Interviewer: The target is a luciferase-like domain-containing protein from Mesorhizobium, with this sequence: MAGIPQTLAISGEFADWPLDQLTAVIKRAEAAGVETAVLPDTIPPAEGGAGWPDALILIGWLAASTGRIRFLGRVSSLGHQPYNLARRLASLDLISGGRAGWLMADEDFDAAFAAFSGKARLEGVDLADREKEFAAVVEGLWQSWDADALLLDKQAGRFLRPEAMHPLDHDGAHFSVRGPLNVMRSPRGRPDLLREADLGPVATAETPRTAFAILDGSAP

The starting design is an 85-residue minibinder: MRIREILEKLQSIIDVFDNGNPGDWEEAEKAREELAKIIRDFDDDDDDGDDEEQKKLKKVAKFLILDLNFDFGDNFFDFDDFFDN

What is the site like?

Designer: It is largely helical, with greasy target residues such as I57, W61 and I95, the basic R87 and R88, and a loop around P53. Every structure and outcome here is computed, and nothing has been measured.

Interviewer: Can you tell me whether I14->V/D18->E, in the binder's first helix, damages the interface?

Designer: No, predicted binding stays about the same. Neither version settles into a reliable pose, so there are no contacts to compare. The starting design remains the running best.

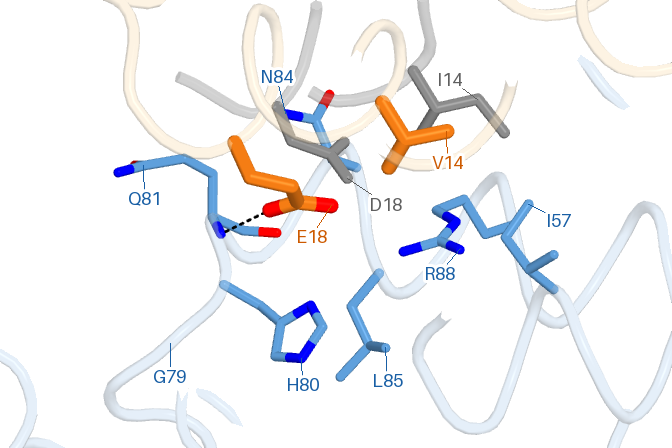
Binder edits I14->V/D18->E near target N84 and R88, with old side chains gray, new ones orange and target residues blue. Each close-up shows one of several predicted models, with close polar atoms joined by dashes; the description keeps to bonds found in a majority of the models.

Interviewer: I'm worried F63->Y, in the third helix, might wreck binding. Should I be?

Designer: No, it is predicted to help, and we keep it. The binder now has a credible pose, with Y63 against target I95. Tyrosine keeps the ring and adds a hydroxyl, which may suit a partly polar surface.

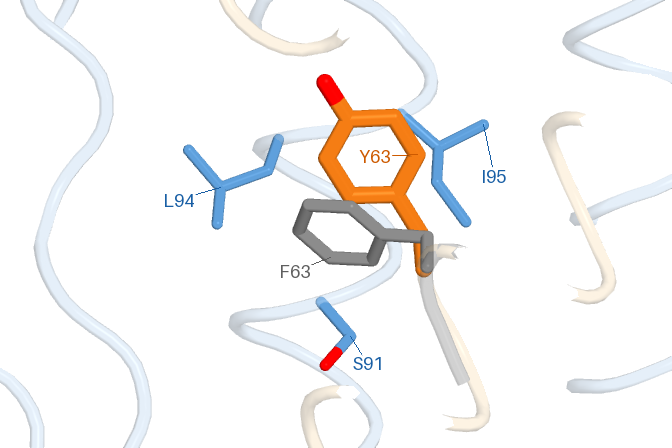
F63->Y beside target S91, L94 and I95.

Interviewer: Tighter or looser after A28->Y/K56->N?

Designer: Tighter, by prediction, and both carry forward. Position 28, in the second helix, makes no lasting target contact either way. In the third, lysine touches target W61, A64 and S65, and the shorter asparagine keeps W61 and A64. Binder Q11 also gains target I57. Neither edit can be credited alone.

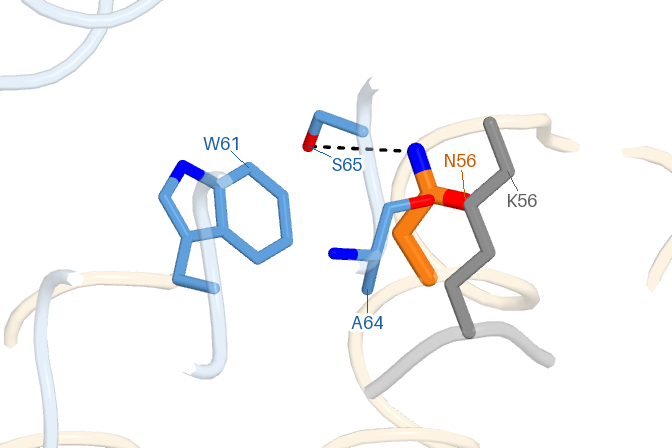
K56->N beside target W61, A64 and S65.

Interviewer: Does D18->E by itself damage the interface?

Designer: Yes, binding likely suffers, so it is dropped. Both acids touch target N84 and form a salt bridge with R87, so the contacts don't explain the loss.

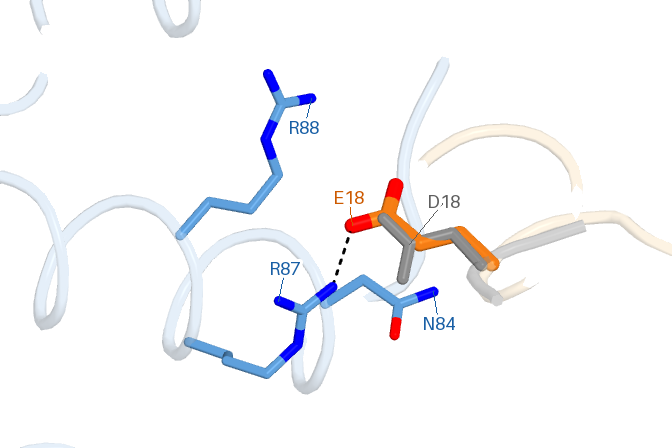
D18->E near target N84, R87 and R88.

Interviewer: Should I worry about F70->E?

Designer: Yes, binding is predicted to worsen, and F70 stays. This loop position touches target N182 either way, but binder E8 loses target G51. A charged group may be a poor substitute for the ring's broad nonpolar face.

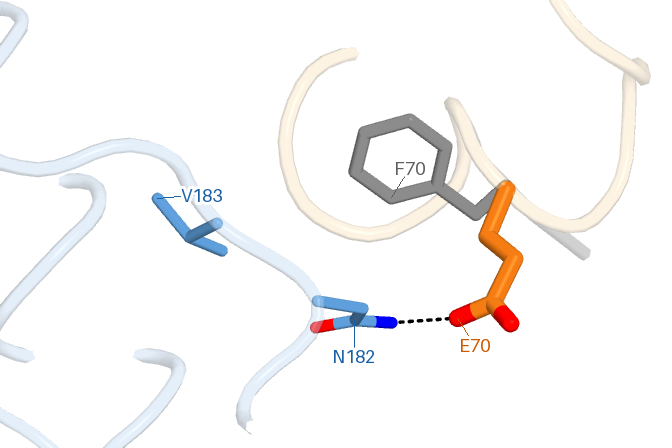
F70->E beside target N182 and V183.

Interviewer: Tighter or looser with K59->L/D67->T, both in the third helix?

Designer: Tighter in the model, making a new running best. Lysine touches only target A64, while leucine adds A63 and I95, a natural nonpolar match. Threonine gives up aspartate's salt bridge to target R87, but makes backbone hydrogen bonds with R87 and S91 and rests against R88. Binder D18 switches its salt bridge from R87 to R88, and binder V60 and Y63 gain target G60 and I57, respectively. The credit belongs to the pair.

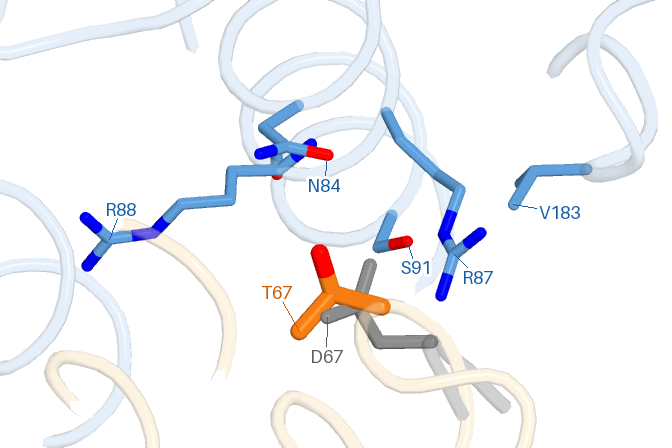
D67->T among target R87, R88 and S91.

Interviewer: Would K55->N/N56->R harm the interface?

Designer: Yes, binding likely weakens, and we keep neither. Position 55 loses its faint touch on target A64. Arginine at 56 retains the hydrogen bond to target S65 but loses the one asparagine now makes to the W61 backbone. A short amide may fit that spacing better.

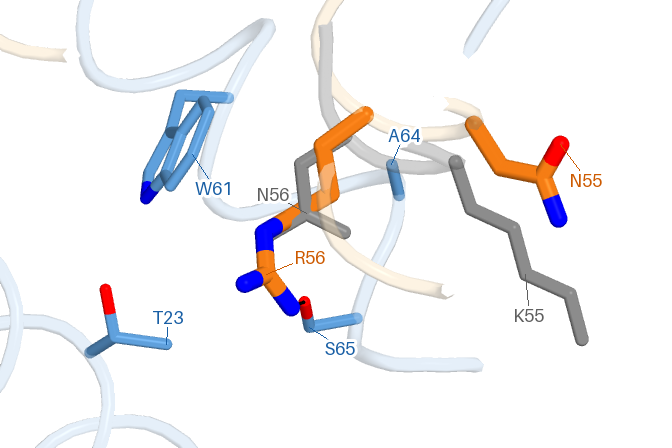
K55->N/N56->R near target W61, A64 and S65.

Interviewer: Is D18->E a concern on this background?

Designer: Yes, predicted binding is worse, so the round is set aside. Glutamate keeps the salt bridge to target R88 and adds contact with N84 and R88. Extra contact needn't mean a better design, and the cause is unclear.

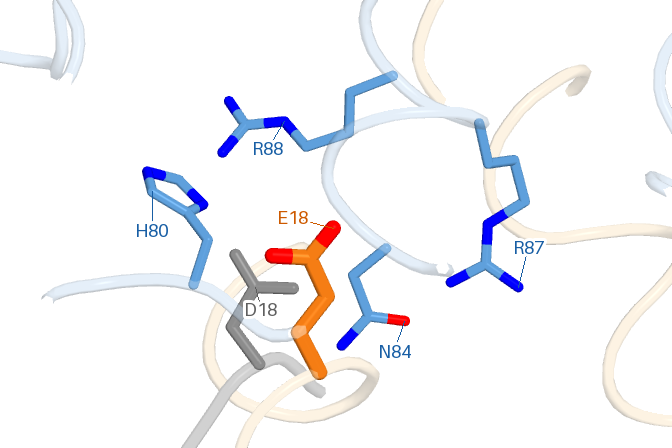
D18->E near target H80, N84, R87 and R88.

Interviewer: Which way does D18->E/P22->E/L66->I go?

Designer: Toward tighter predicted binding, and all are kept. E18 trades the salt bridge with target R88 for one with R87, and touches N84. Loop position 22 stays off the target. In the third helix, branched I66 keeps target S91 and exchanges L94 for V183. Since D18->E alone hurts, its companions or the combination probably account for the gain.

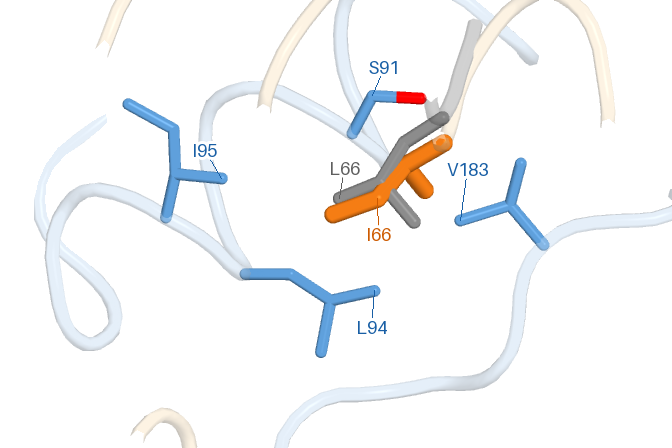
L66->I near target S91, L94 and V183.

Interviewer: Can the interface tolerate V60->F/D80->N/F83->Q?

Designer: No, predicted binding falls sharply, so they are discarded. Valine nestles against target I57, G60 and W61, while phenylalanine keeps only G60. In the fourth helix, N80 newly grazes target K154, and position 83 moves from brushing M184 to touching P187. The pose shifts, and binder E52, K55 and N56 lose hydrogen bonds. I suspect the ring is too bulky, though it isn't isolated here.

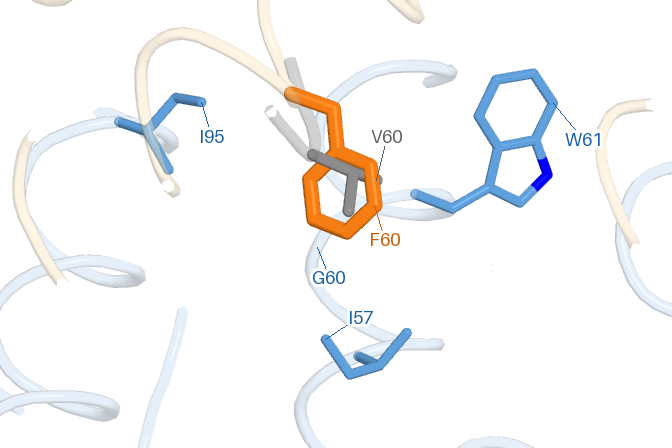
V60->F against target I57, G60 and W61.

Interviewer: Should R4->I/V60->A worry me?

Designer: Yes, binding is predicted to be far worse, and neither stays. In the first helix, arginine hydrogen-bonds to the backbone of target A15 and touches W52; isoleucine meets F14 instead. Alanine only skims valine's partners. Binder I3 also loses target L19, and binder L7 loses P53 and I57.

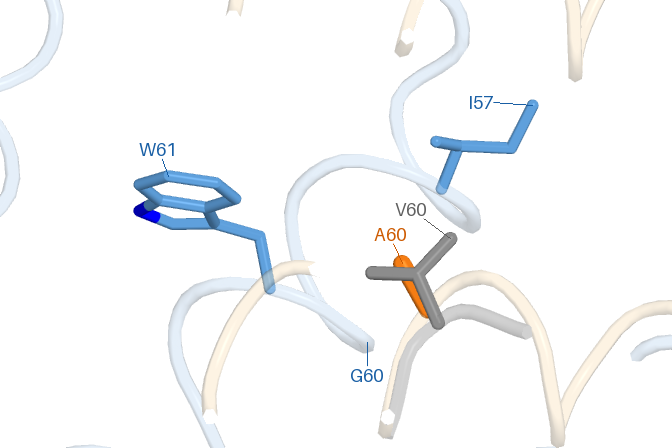
V60->A facing target I57, G60 and W61.

Interviewer: Tighter or looser after N56->Y?

Designer: Much looser, by prediction, so N56 stays. Asparagine hydrogen-bonds to target S65 and the W61 backbone, whereas tyrosine leaves no dependable pose. The ring probably can't fit that snug polar spot.

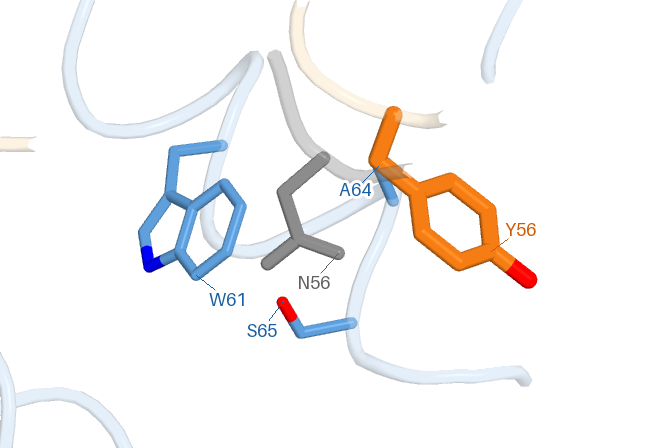
N56->Y beside target W61, A64 and S65.

Interviewer: Does E8->Q/E18->H/N56->W damage the interface?

Designer: Yes, binding likely suffers badly, and all are dropped. The model can no longer place the binder reliably. The edits replace E8 beside target G51, the acid paired with target R87, and that same asparagine. Given the tyrosine result, tryptophan is a plausible culprit, but the others may contribute.

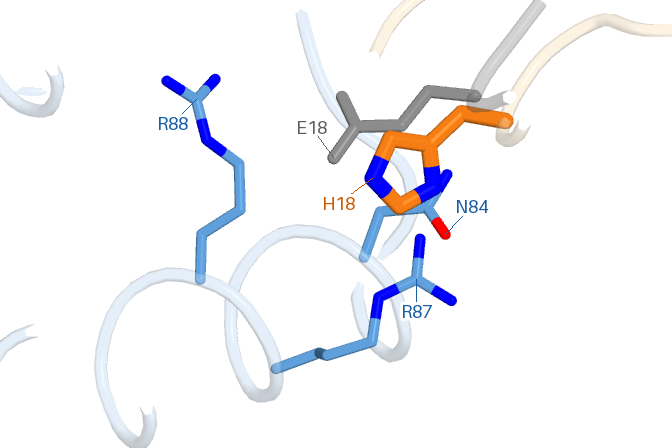
E18->H near target N84, R87 and R88, with the variant laid onto the earlier design's pose.

Interviewer: Is V60->A on its own anything to fear?

Designer: Yes, predicted binding is far worse, with no trustworthy pose, so V60 stays. This isolates the position: alanine presumably underfills the space against target I57, G60 and W61.

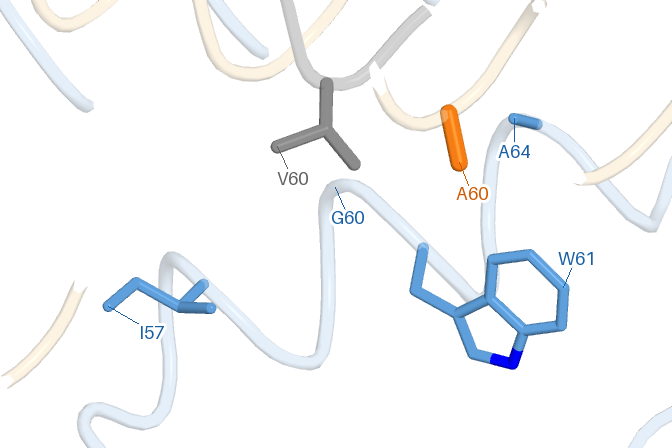
V60->A near target I57, G60, W61 and A64.

Interviewer: Tighter or looser after E8->L?

Designer: Tighter, the model says, and it joins the running best. In the first helix, glutamate touches only target G51, while leucine also covers W52 and P53, whose rings suit a nonpolar neighbor. Binder Q11 swaps a hydrogen bond to target D54 for contact with I57, and binder Y63 loses its hydrogen bond to target R88. Binder D15 gains a salt bridge with R88, though it comes near the like-charged D54.

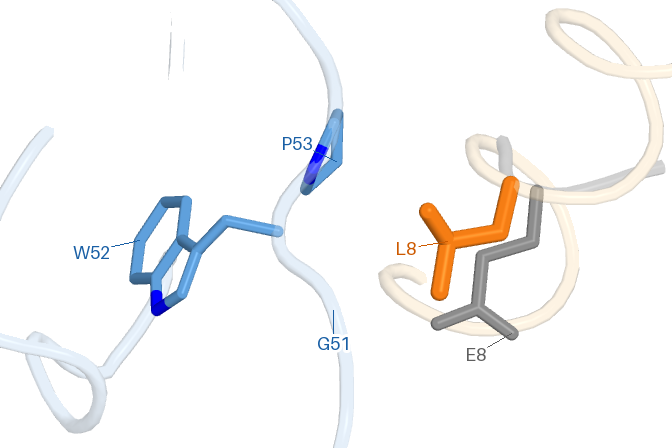
E8->L beside target G51, W52 and P53.

Interviewer: Would I14->A/T67->H/F83->Y hurt the interface?

Designer: Yes, binding likely suffers, and none is kept. Position 14 loses target R88, and position 83 loses L150 and P187. Histidine keeps contact with target R87 and R88 and adds N84, but binder D15 and E18 lose their salt bridges. Those losses may outweigh the contacts that binder Y63 and L64 gain.

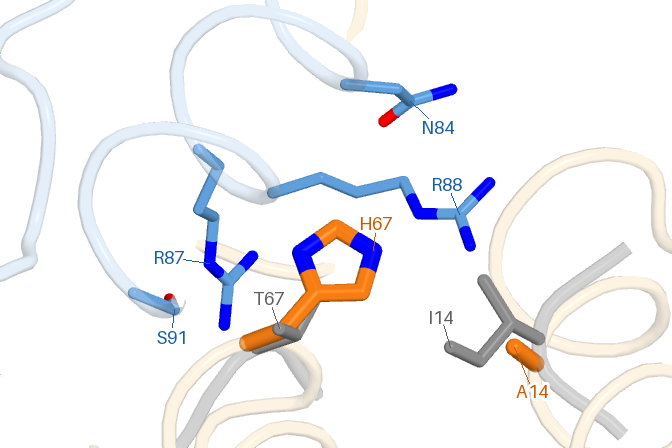
I14->A/T67->H near target N84, R87, R88 and S91.

Interviewer: Should I be uneasy about L7->I/L59->F?

Designer: Yes, binding is expected to worsen, so both leucines stay. In the first helix, isoleucine keeps target P53 and W61 but loses L19 and I57. Phenylalanine at 59 reaches the same partners as leucine. Binder I3 loses target L19 and D15 its salt bridge, although Q11 and Y63 regain hydrogen bonds. Position 7 looks the likelier cause, but the edits aren't separated.

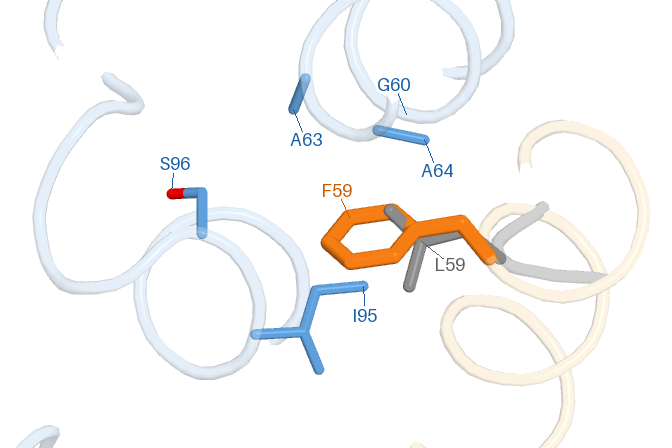
L59->F near target A63, A64 and I95.

Interviewer: Which design is best overall?

Designer: The one carrying E8->L/D18->E/P22->E/A28->Y/K56->N/K59->L/F63->Y/L66->I/D67->T. Its predicted binding is far better than the start's, with a confidently modelled interface: MRIREILLKLQSIIDVFENGNEGDWEEYEKAREELAKIIRDFDDDDDDGDDEEQKNLKLVAKYLIITLNFDFGDNFFDFDDFFDN

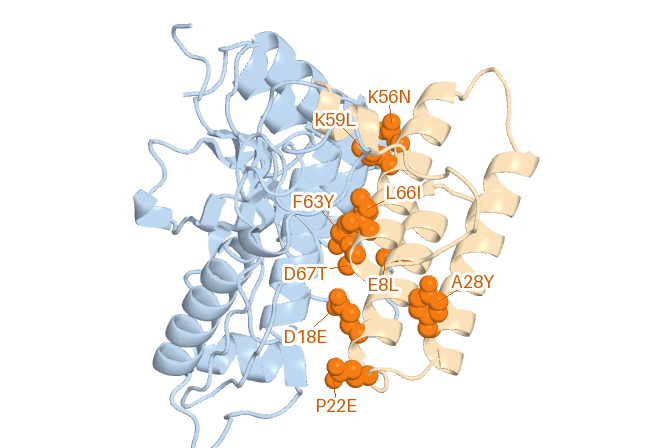
The final complex, with the target pale blue, the binder pale orange and side chains that differ from the start as orange spheres.

Interviewer: What does this target want from a binder?

Designer: The predictions favor an interface carried by the first and third helices. Nonpolar binder I3, L7 and L8 cover the patch around target L19, P53 and W61. Binder L59 meets target A63, A64 and I95, Y63 spans I57 to L92, and I66 reaches V183, with F82 and F83 adding nonpolar contact from the fourth helix.

Size appears to matter most at binder 56, which favors a small amide for hydrogen bonding, and 60, which favors valine. Near target R87 and R88, the model pairs binder T67 with the acids D15 and E18, though lengthening the acid at 18 doesn't help alone. The predictions argue against large side chains at 56, alanine and probably aromatics at 60, and glutamate at 70.